Mutations in an antibody Fv modelled against acyl carrier protein AcpP

The target was AcpP, the small acidic protein that carries growing acyl chains during bacterial fatty acid synthesis. The site considered here was a largely helical surface on which carboxylates surround exposed hydrophobic side chains.

Target sequence: MSDIAERVKKIVIDHLGVDAEKVSEGASFIDDLGADSLDTVELVMAFEEEFGVEIPDDAADSILTVGDAVKFIEKAQA

Starting Fv: VH: EVQLQESGPSLVKPSQTLSLTCSVTGDSITSGLWNWIRKFPGNKLEYMGYIIYGGSTYYNPSLESRISITRDTSKNQYYLQLNSVTTEDTATYFCARIARHGSLGYWGQGTTLTVSS VL: QAVVTQESALTTSPGETVTLTCRSSTGAVTDLERVNWVQEKPDHLFTGLIGGGGNRAPGVPARFSGSLIGDKAALTITGAQTEDEAIYFCALWHNDLWVFGGGTKLTVL

Structure prediction before any mutation:
């Protein structure tokens, strides 16, 4: 698991209060991890702060899984 | 520091449409959850709705037929439109932004609207 | 729709500890409701005090703390000061909607 992936997973665990075992790259924030609309906003804000990136509207709408977030951040920091 | 400021008319006649602007500085409205809240005479607060970073909106069901929240990202502004107002819509209207960890930490100064003939 | 109930008014004195409560008609208040406390001072000056998990907003004095006590949310002011005289609202996140309580008028004499 990459450094970015580990940091994303930690943010997700901390913000959603879910078991680490449930936080796989394929895990959907809403369907698998129980996130609501406010959770997704808080997660995007936490990702921007942690990684020093901006997540534009259309990208944020496409970030539905843990893996989506990791891929976006890896590309934004490349 | 995020700062929000409401602007719009102070008096509107019944059946007209209320239009308010929230001007935001210190952060981009393409990130976060941007809210409209109103306070009635008698100190009751009502949450009206929000627009999020992707442009999706959610409205209080009690207002759903009359409310519209929109934005202009190039001006860093978001807007409230409330159709067919009555005297029951007389209130002070606030825009507000969710702070880190989900608090309603940032509020505008409010703008008072009176609906009267 | 959830109904959020707060004390209508409380009176305290400088230096005293006072606790304001916030109750939900839907049941016990938990972390899922992301309890928020906001303060209103004259001229419609609203300030967020406490967010989800009891986290104090930046710049809020340490005398303010948020907690869950029994089935209710609580805002505790430890060592109340005269400038704490204000109206305090709690808000609970239910079904993608903030639901506000009726507010507690705190008088500090």
């Amino acid at each position: 698991m990459s450094d970015i992936a580990e940091r994303v997973k930690k943010i997700v665990i901390d913000h959603l209060g879910v078991d680490a075992e449930k936080v796989s790259e394929g895990a959907s924030f809403i369907d698998d991890l129980g996130a609501d609309s406010l959770d997704t906003v808080e997660l995007v804000m936490a990702f921007e702060e942690e990684f020093g990136v901006e997540i534009p509207d259309d990208a944020a709408d496409s970030i539905l899984t843990v893996g989506d977030a990791v891929k976006f951040i890896e590309k934004a920091q490349a | 520091e995020v700062q929000l400021q409401e602007s719009g008319p102070s008096l509107v006649k019944p059946s007209q449409t209320l239009s308010l602007t929230c001007s935001v500085t210190g952060d981009s409205i393409t990130s976060g959850l941007w809210n409209w809240i109103r306070k009635f005479p008698g100190n009751k607060l009502e949450y009206m709705g929000y627009i999020i970073y992707g442009g999706s909106t959610y409205y209080n069901p009690s207002l759903e037929s009359r409310i519209s929240i929109t934005r202009d990202t190039s001006k860093n502004q978001y807007y409230l439109q409330l159709n067919s107002v009555t005297t029951e819509d007389t209130a002070t209207y606030f825009c507000a932004r969710i702070a880190r960890h989900g608090s309603l930490g940032y509020w505008g100064q409010g703008t008072t609207l009176t609906v009267s003939s | 729709q959830a109904v959020v109930t707060q004390e209508s008014a409380l009176t305290t004195s400088p230096g005293e500890t006072v606790t304001l409560t916030c109750r939900s008609s839907t049941g016990a208040v938990t972390d899922l409701e992301r309890v928020n406390w906001v303060q209103e001072k004259p001229d419609h000056l609203f300030t967020g005090l406490i967010g989800g998990g009891g986290n104090r907003a930046p710049g809020v004095p340490a005398r303010f703390s948020g907690s869950l006590i029994g089935d209710k949310a609580a805002l505790t002011i430890t060592g109340a000061q005269t400038e704490d005289e204000a109206i305090y609202f709690c808000a609970l996140w239910h079904n993608d909607l903030w639901v506000f309580g009726g507010g507690t008028k705190l008088t500090v004499l």

All structures and binding effects described here were computed, and none was measured. Residues are numbered sequentially along each chain, without an antibody numbering scheme, and antibody residues are marked heavy or light. Each design was made from, and compared with, the best one so far, called the working design. Initially this was the starting Fv, which the model could not place reliably on AcpP.

Design 1. Heavy G54V + R97H altered CDR-H2 and the base of CDR-H3, where neither original residue had assignable contacts. The design was a poorer predicted binder than the starting Fv. Its placement was also uncertain, so no interaction could account for the decline.

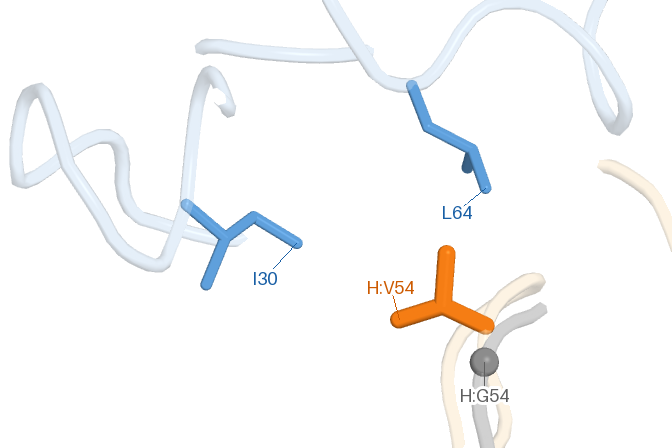
Heavy G54V near target Ile30 and Leu64, with the old side chain gray, the new one orange and target residues blue, as in all close-ups. The close-ups each come from a single predicted structure, whose polar contacts are dashed; some don't hold up in repeat predictions, and the text doesn't count them.

Design 2. Heavy G54V was tested alone, again with no known partner for the glycine. Predicted binding was reduced. The complex remained ill defined, but this time the loss belonged to valine, whose branched side chain may restrict a turn that glycine accommodates easily.

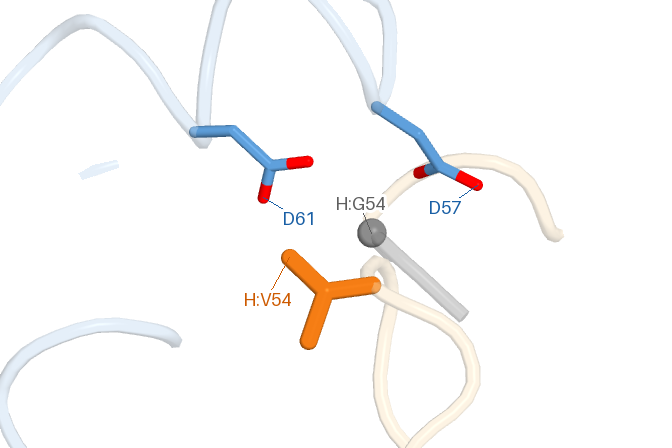
Heavy G54V near target Asp57 and Asp61.

Design 3. Heavy L33Y + G54R put larger side chains at two positions of undetermined contact in CDR-H1 and CDR-H2. The pair was predicted to diminish binding. No dependable binding mode emerged, and adding positive charge against an acidic target was evidently insufficient in this combination.

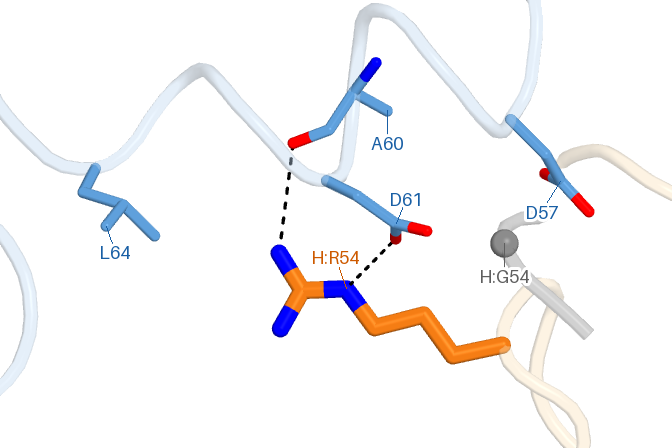
Heavy G54R near target Asp57, Ala60, Asp61 and Leu64.

Design 4. Heavy T30V + G32Y replaced two CDR-H1 residues whose partners were unknown. Predicted binding was essentially unchanged. The added hydrophobic surface did not settle the Fv on the target, and the starting sequence was kept.

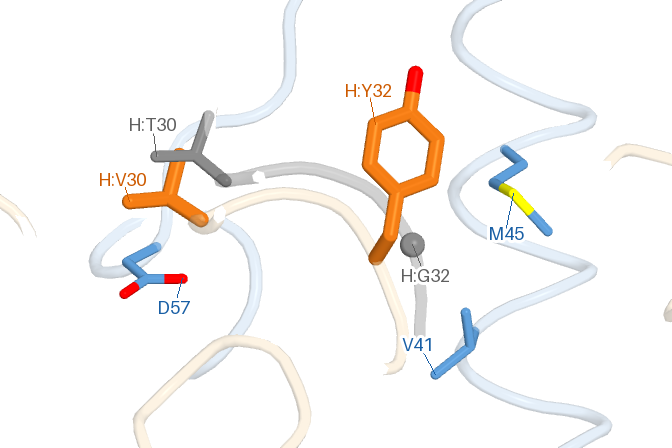
Heavy T30V + G32Y near target Val41, Met45 and Asp57.

Design 5. Heavy Y53W + R97F enlarged an aromatic residue in CDR-H2 and introduced another in CDR-H3, both at positions without established contacts. By the model, this Fv was less likely to bind. Its orientation stayed unresolved, leaving the cause open.

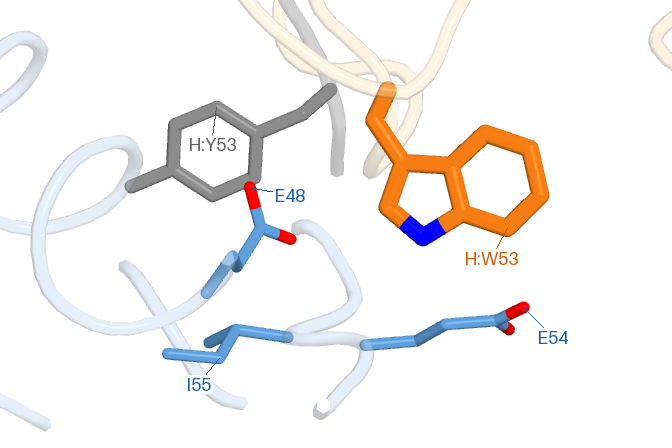
Heavy Y53W near target Glu48, Glu54 and Ile55.

Design 6. Light R34I exchanged a CDR-L1 arginine, as yet without a defined partner, for a hydrophobic residue. The mutation reduced predicted binding. There was still no trustworthy complex to inspect, although losing a positive charge could plausibly weaken attraction to so acidic a protein.

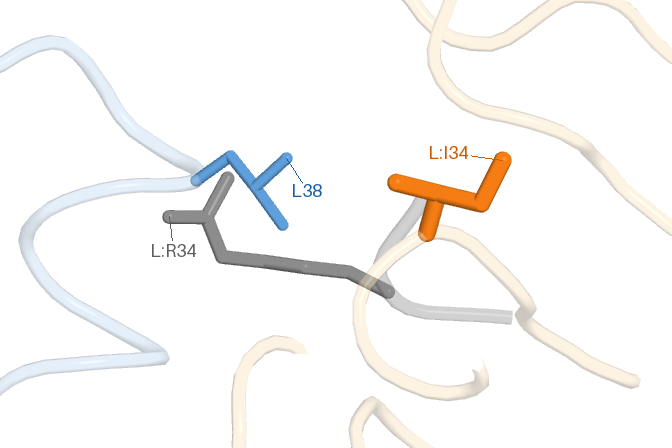
Light R34I near target Leu38.

Design 7. Heavy Y53H + light D96L changed a CDR-H2 tyrosine and a CDR-L3 aspartate, neither with identifiable contacts. The result was a better predicted binder and became the working design. The Fv now adopted a defined position, with heavy His53 against target Thr40, Val41 and Ala60, and light Leu96 against target Asp36. Removing a carboxylate beside Asp36 probably relieved repulsion, and the smaller histidine ring may have fitted better, but the two contributions were not separated.

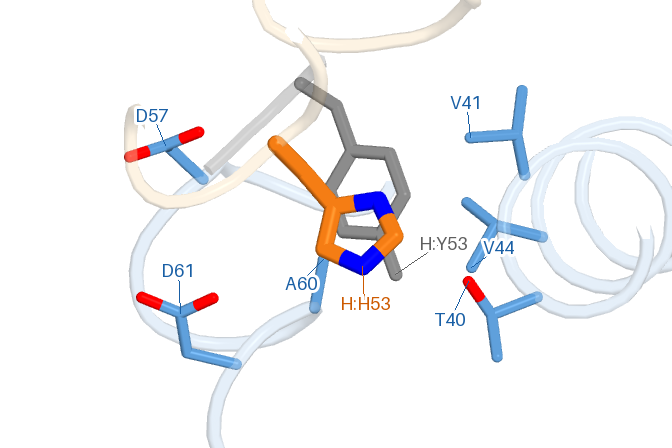
Heavy Y53H near target Thr40, Val41 and Ala60.

Design 8. Heavy Y50A removed the CDR-H2 side chain that hydrogen-bonded to target Ser37. Predicted binding fell sharply, and the model could no longer place the Fv with confidence. Because this was the only mutation, the tyrosine appeared to be an anchor, probably through both its hydroxyl group and the space filled by its ring.

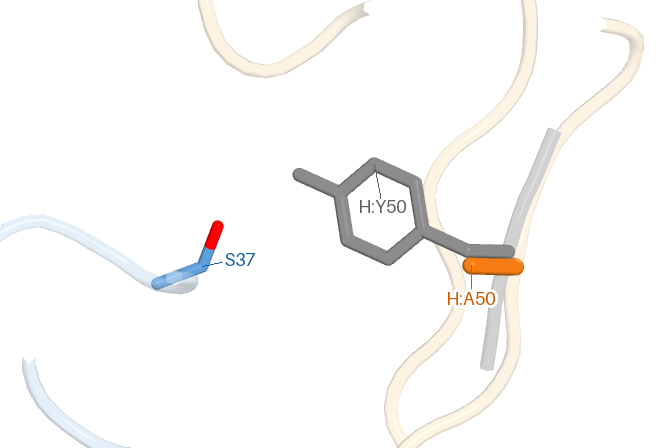
Heavy Y50A near target Ser37.

Design 9. Heavy H53T + light L96R replaced the histidine lying against target Thr40, Val41 and Ala60 and the leucine beside target Asp36. The design was much less likely to bind, by the model, and its docking became uncertain. Threonine may have been too short to cover the patch, or arginine may have fitted badly despite the neighbouring negative charge.

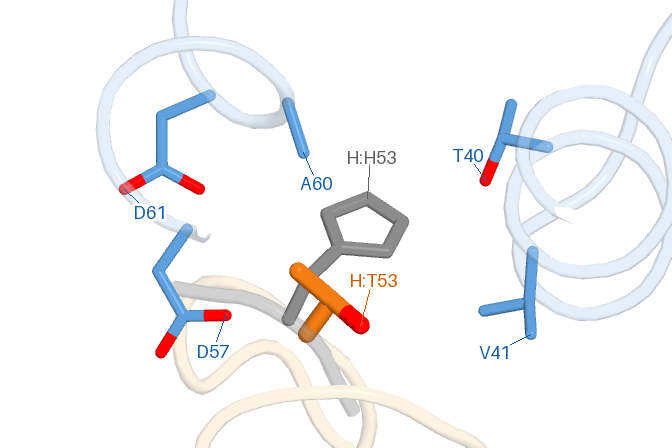
Heavy H53T near target Thr40, Val41 and Ala60.

Design 10. Heavy R97Y replaced an arginine that only grazed target Met45. It was predicted to diminish binding. Tyrosine rested more fully on Met45, but heavy Thr30 lost its contact with target Asp57. The local gain may have been outweighed by a shift in CDR-H1 or by the loss of positive charge.

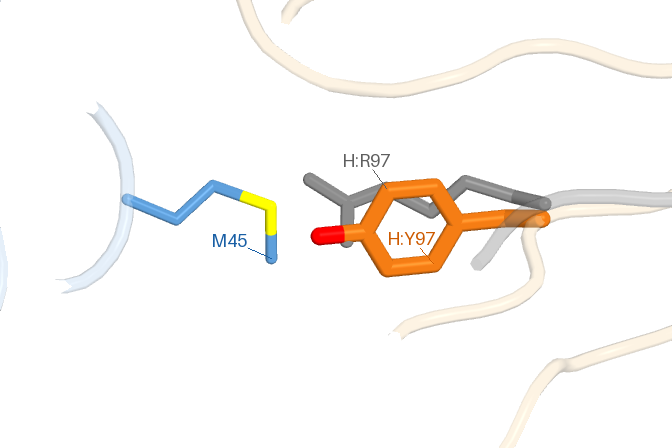
Heavy R97Y near target Met45.

Design 11. Heavy S31N + G54S altered the serine hydrogen-bonded to target Glu48 and the glycine whose backbone bonded to target Asp57. This was a far poorer predicted binder, with no reliable arrangement on the target. Even a small side chain at heavy position 54 might disturb the turn facing Asp57, although the asparagine could also have contributed.

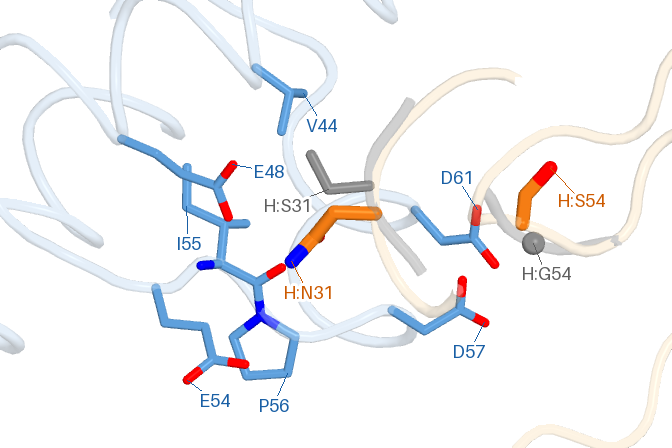
Heavy S31N + G54S near target Glu48 and Asp57.

Design 12. Heavy H53L + R97Q removed the ring contacting target Thr40, Val41 and Ala60, along with the arginine at the edge of target Met45. Predicted binding was reduced. Leucine touched target Val41 and Val44 but not Thr40 or Ala60, while glutamine made no persistent contact. Either the altered packing or the lost charge could have been responsible.

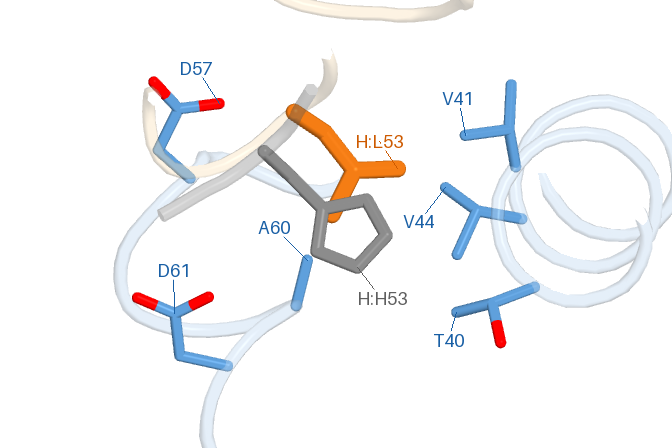
Heavy H53L near target Thr40, Val41, Val44 and Ala60.

Design 13. Heavy H53F + light L96Y put six-membered aromatic rings in place of the histidine on target Thr40, Val41 and Ala60 and the leucine on target Asp36. The model judged binding less likely and gave no clear placement. Added bulk at either position, or loss of the polar histidine nitrogens, may have spoiled the fit.

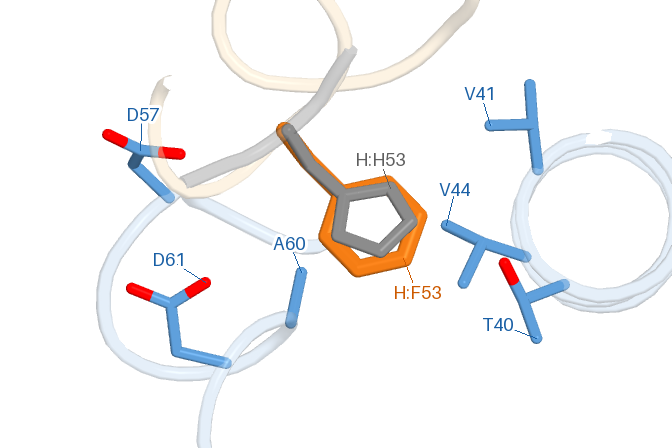
Heavy H53F near target Thr40, Val41 and Ala60.

Design 14. Heavy S31N + light L96F changed the residues contacting target Glu48 and Asp36, respectively. The design was a poorer predicted binder. Both replacements preserved those interactions, yet heavy His53 came away from target Thr40 and Val41, suggesting that the larger residues shifted the Fv. Since Asn31 allowed a defined complex here, the heavier loss in design 11 more likely involved G54S.

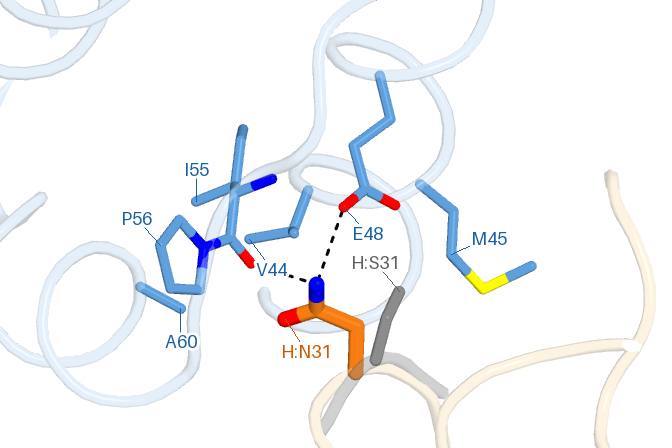
Heavy S31N near target Val44, Met45 and Glu48.

Design 15. Heavy Y50N + G54N replaced the CDR-H2 residues that hydrogen-bonded to target Ser37 and Asp57. Predicted binding was greatly reduced, and the binding mode became indeterminate. Asparagine can form hydrogen bonds but has neither the reach of tyrosine nor the minimal size of glycine, so either substitution could have been costly.

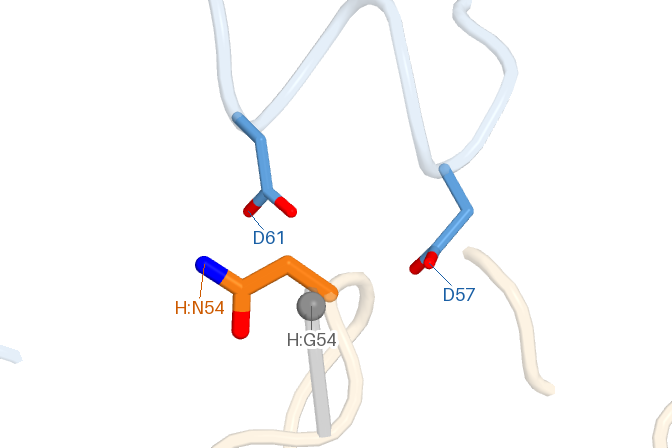
Heavy G54N near target Asp57 and Asp61.

Design 16. Heavy S56R + light E33R introduced arginines in CDR-H2 and CDR-L1, where the serine and glutamate had made no lasting target contact. The pair was predicted to boost binding and was carried into the working design. Heavy Arg56 formed a salt bridge with target Asp61, while light Arg33 hydrogen-bonded to the backbone of target His15 and lay against Leu16. Heavy Ile98 lost contact with target Leu38. Long cationic side chains probably suited the rim of this acidic site, as did removal of the glutamate, though neither mutation was tested alone.

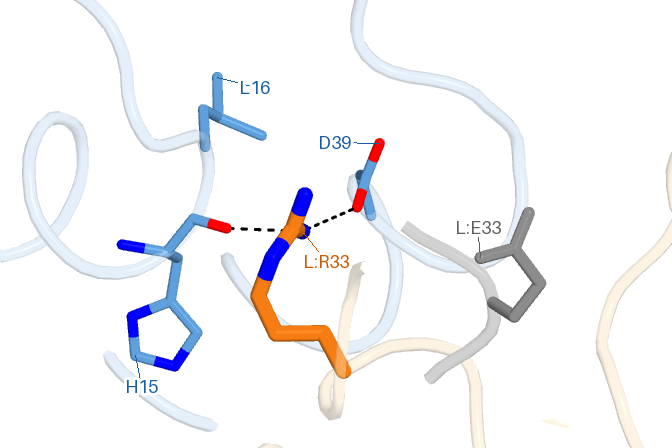
Light E33R near target His15, Leu16 and Asp39.

Design 17. Heavy Y50N + light R34Y replaced the tyrosine bonded to target Ser37 and the arginine that formed salt bridges with target Asp36 and Asp39. The model made this a much poorer binder and could not orient it reliably. Tyrosine could not supply the arginine's charge pairing, but every design lacking heavy Tyr50 had fared this badly, so the share due to R34Y was unclear.

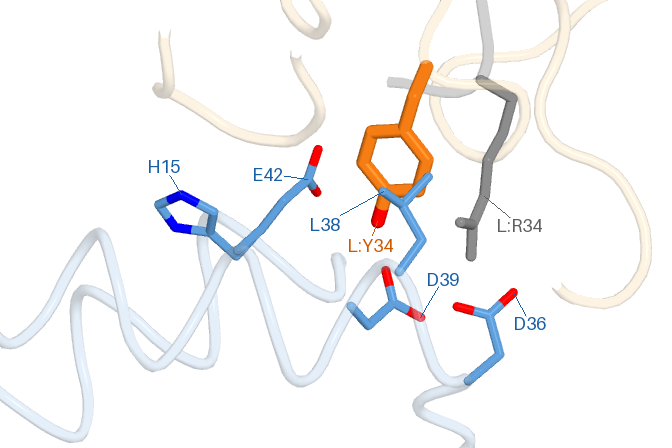
Light R34Y near target Asp36, Leu38 and Asp39.

Design 18. Heavy G102S added a small side chain in CDR-H3, where glycine had made only marginal contact with target Glu42. Predicted binding was greatly improved, and this became the working design. Ser102 packed against target Leu38. In addition, heavy Arg100 gained a salt bridge with target Glu42 and a contact with Ala46, and the backbone of heavy His101 hydrogen-bonded to Glu42. Serine probably favored a loop conformation that presented these neighbours to the target helix.

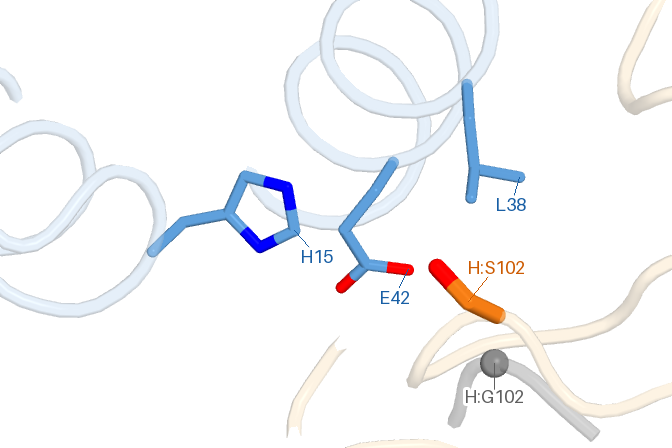
Heavy G102S near target His15, Leu38 and Glu42.

Design 18 was the best overall, a far better predicted binder than the starting Fv, with a confidently modelled interface. It carried heavy Y53H + S56R + G102S and light E33R + D96L.

Final Fv: VH: EVQLQESGPSLVKPSQTLSLTCSVTGDSITSGLWNWIRKFPGNKLEYMGYIIHGGRTYYNPSLESRISITRDTSKNQYYLQLNSVTTEDTATYFCARIARHSSLGYWGQGTTLTVSS VL: QAVVTQESALTTSPGETVTLTCRSSTGAVTDLRRVNWVQEKPDHLFTGLIGGGGNRAPGVPARFSGSLIGDKAALTITGAQTEDEAIYFCALWHNLLWVFGGGTKLTVL

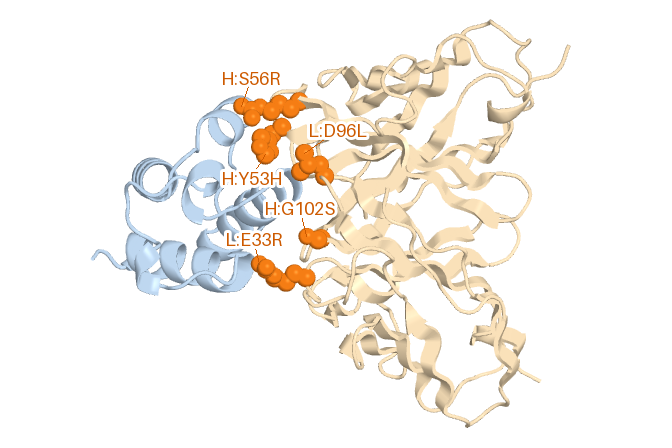
The final complex, with AcpP pale blue, the Fv pale orange and side chains differing from the start shown as orange spheres.

The predictions favored a binder that covered the hydrophobic centre of the site and met the surrounding carboxylates with arginines. At the centre, target Leu38 was contacted by heavy Leu33 and Ser102 and light Trp93 and Trp98, and target Val41 by heavy Leu33, Ile52 and His53. Around it, light Arg34 paired with target Asp36 and Asp39, heavy Arg100 with Glu42 and Glu49, heavy framework Arg71 with Asp57, and heavy Arg56 with Asp61. Light Arg33 reached the backbone of target His15 and Leu16, while heavy Ser31 and light Trp93 hydrogen-bonded to target Glu48 and Asp36, respectively.

Single mutations gave the firmest support for tyrosine at heavy 50, facing target Ser37, glycine at heavy 54, serine at heavy 102, and arginine at heavy 97 and light 34. Histidine at heavy 53, leucine at light 96 and arginine at heavy 56 and light 33 were favored only as members of pairs. The predictions argued against shortening heavy Tyr50, adding a side chain at heavy 54 or removing those arginines and, less certainly, against acidic residues at light 33 and 96 or aromatic bulk at heavy 53 and light 96. Positive charge alone was not enough, since designs with arginine at heavy 54 or light 96 were poorer predicted binders.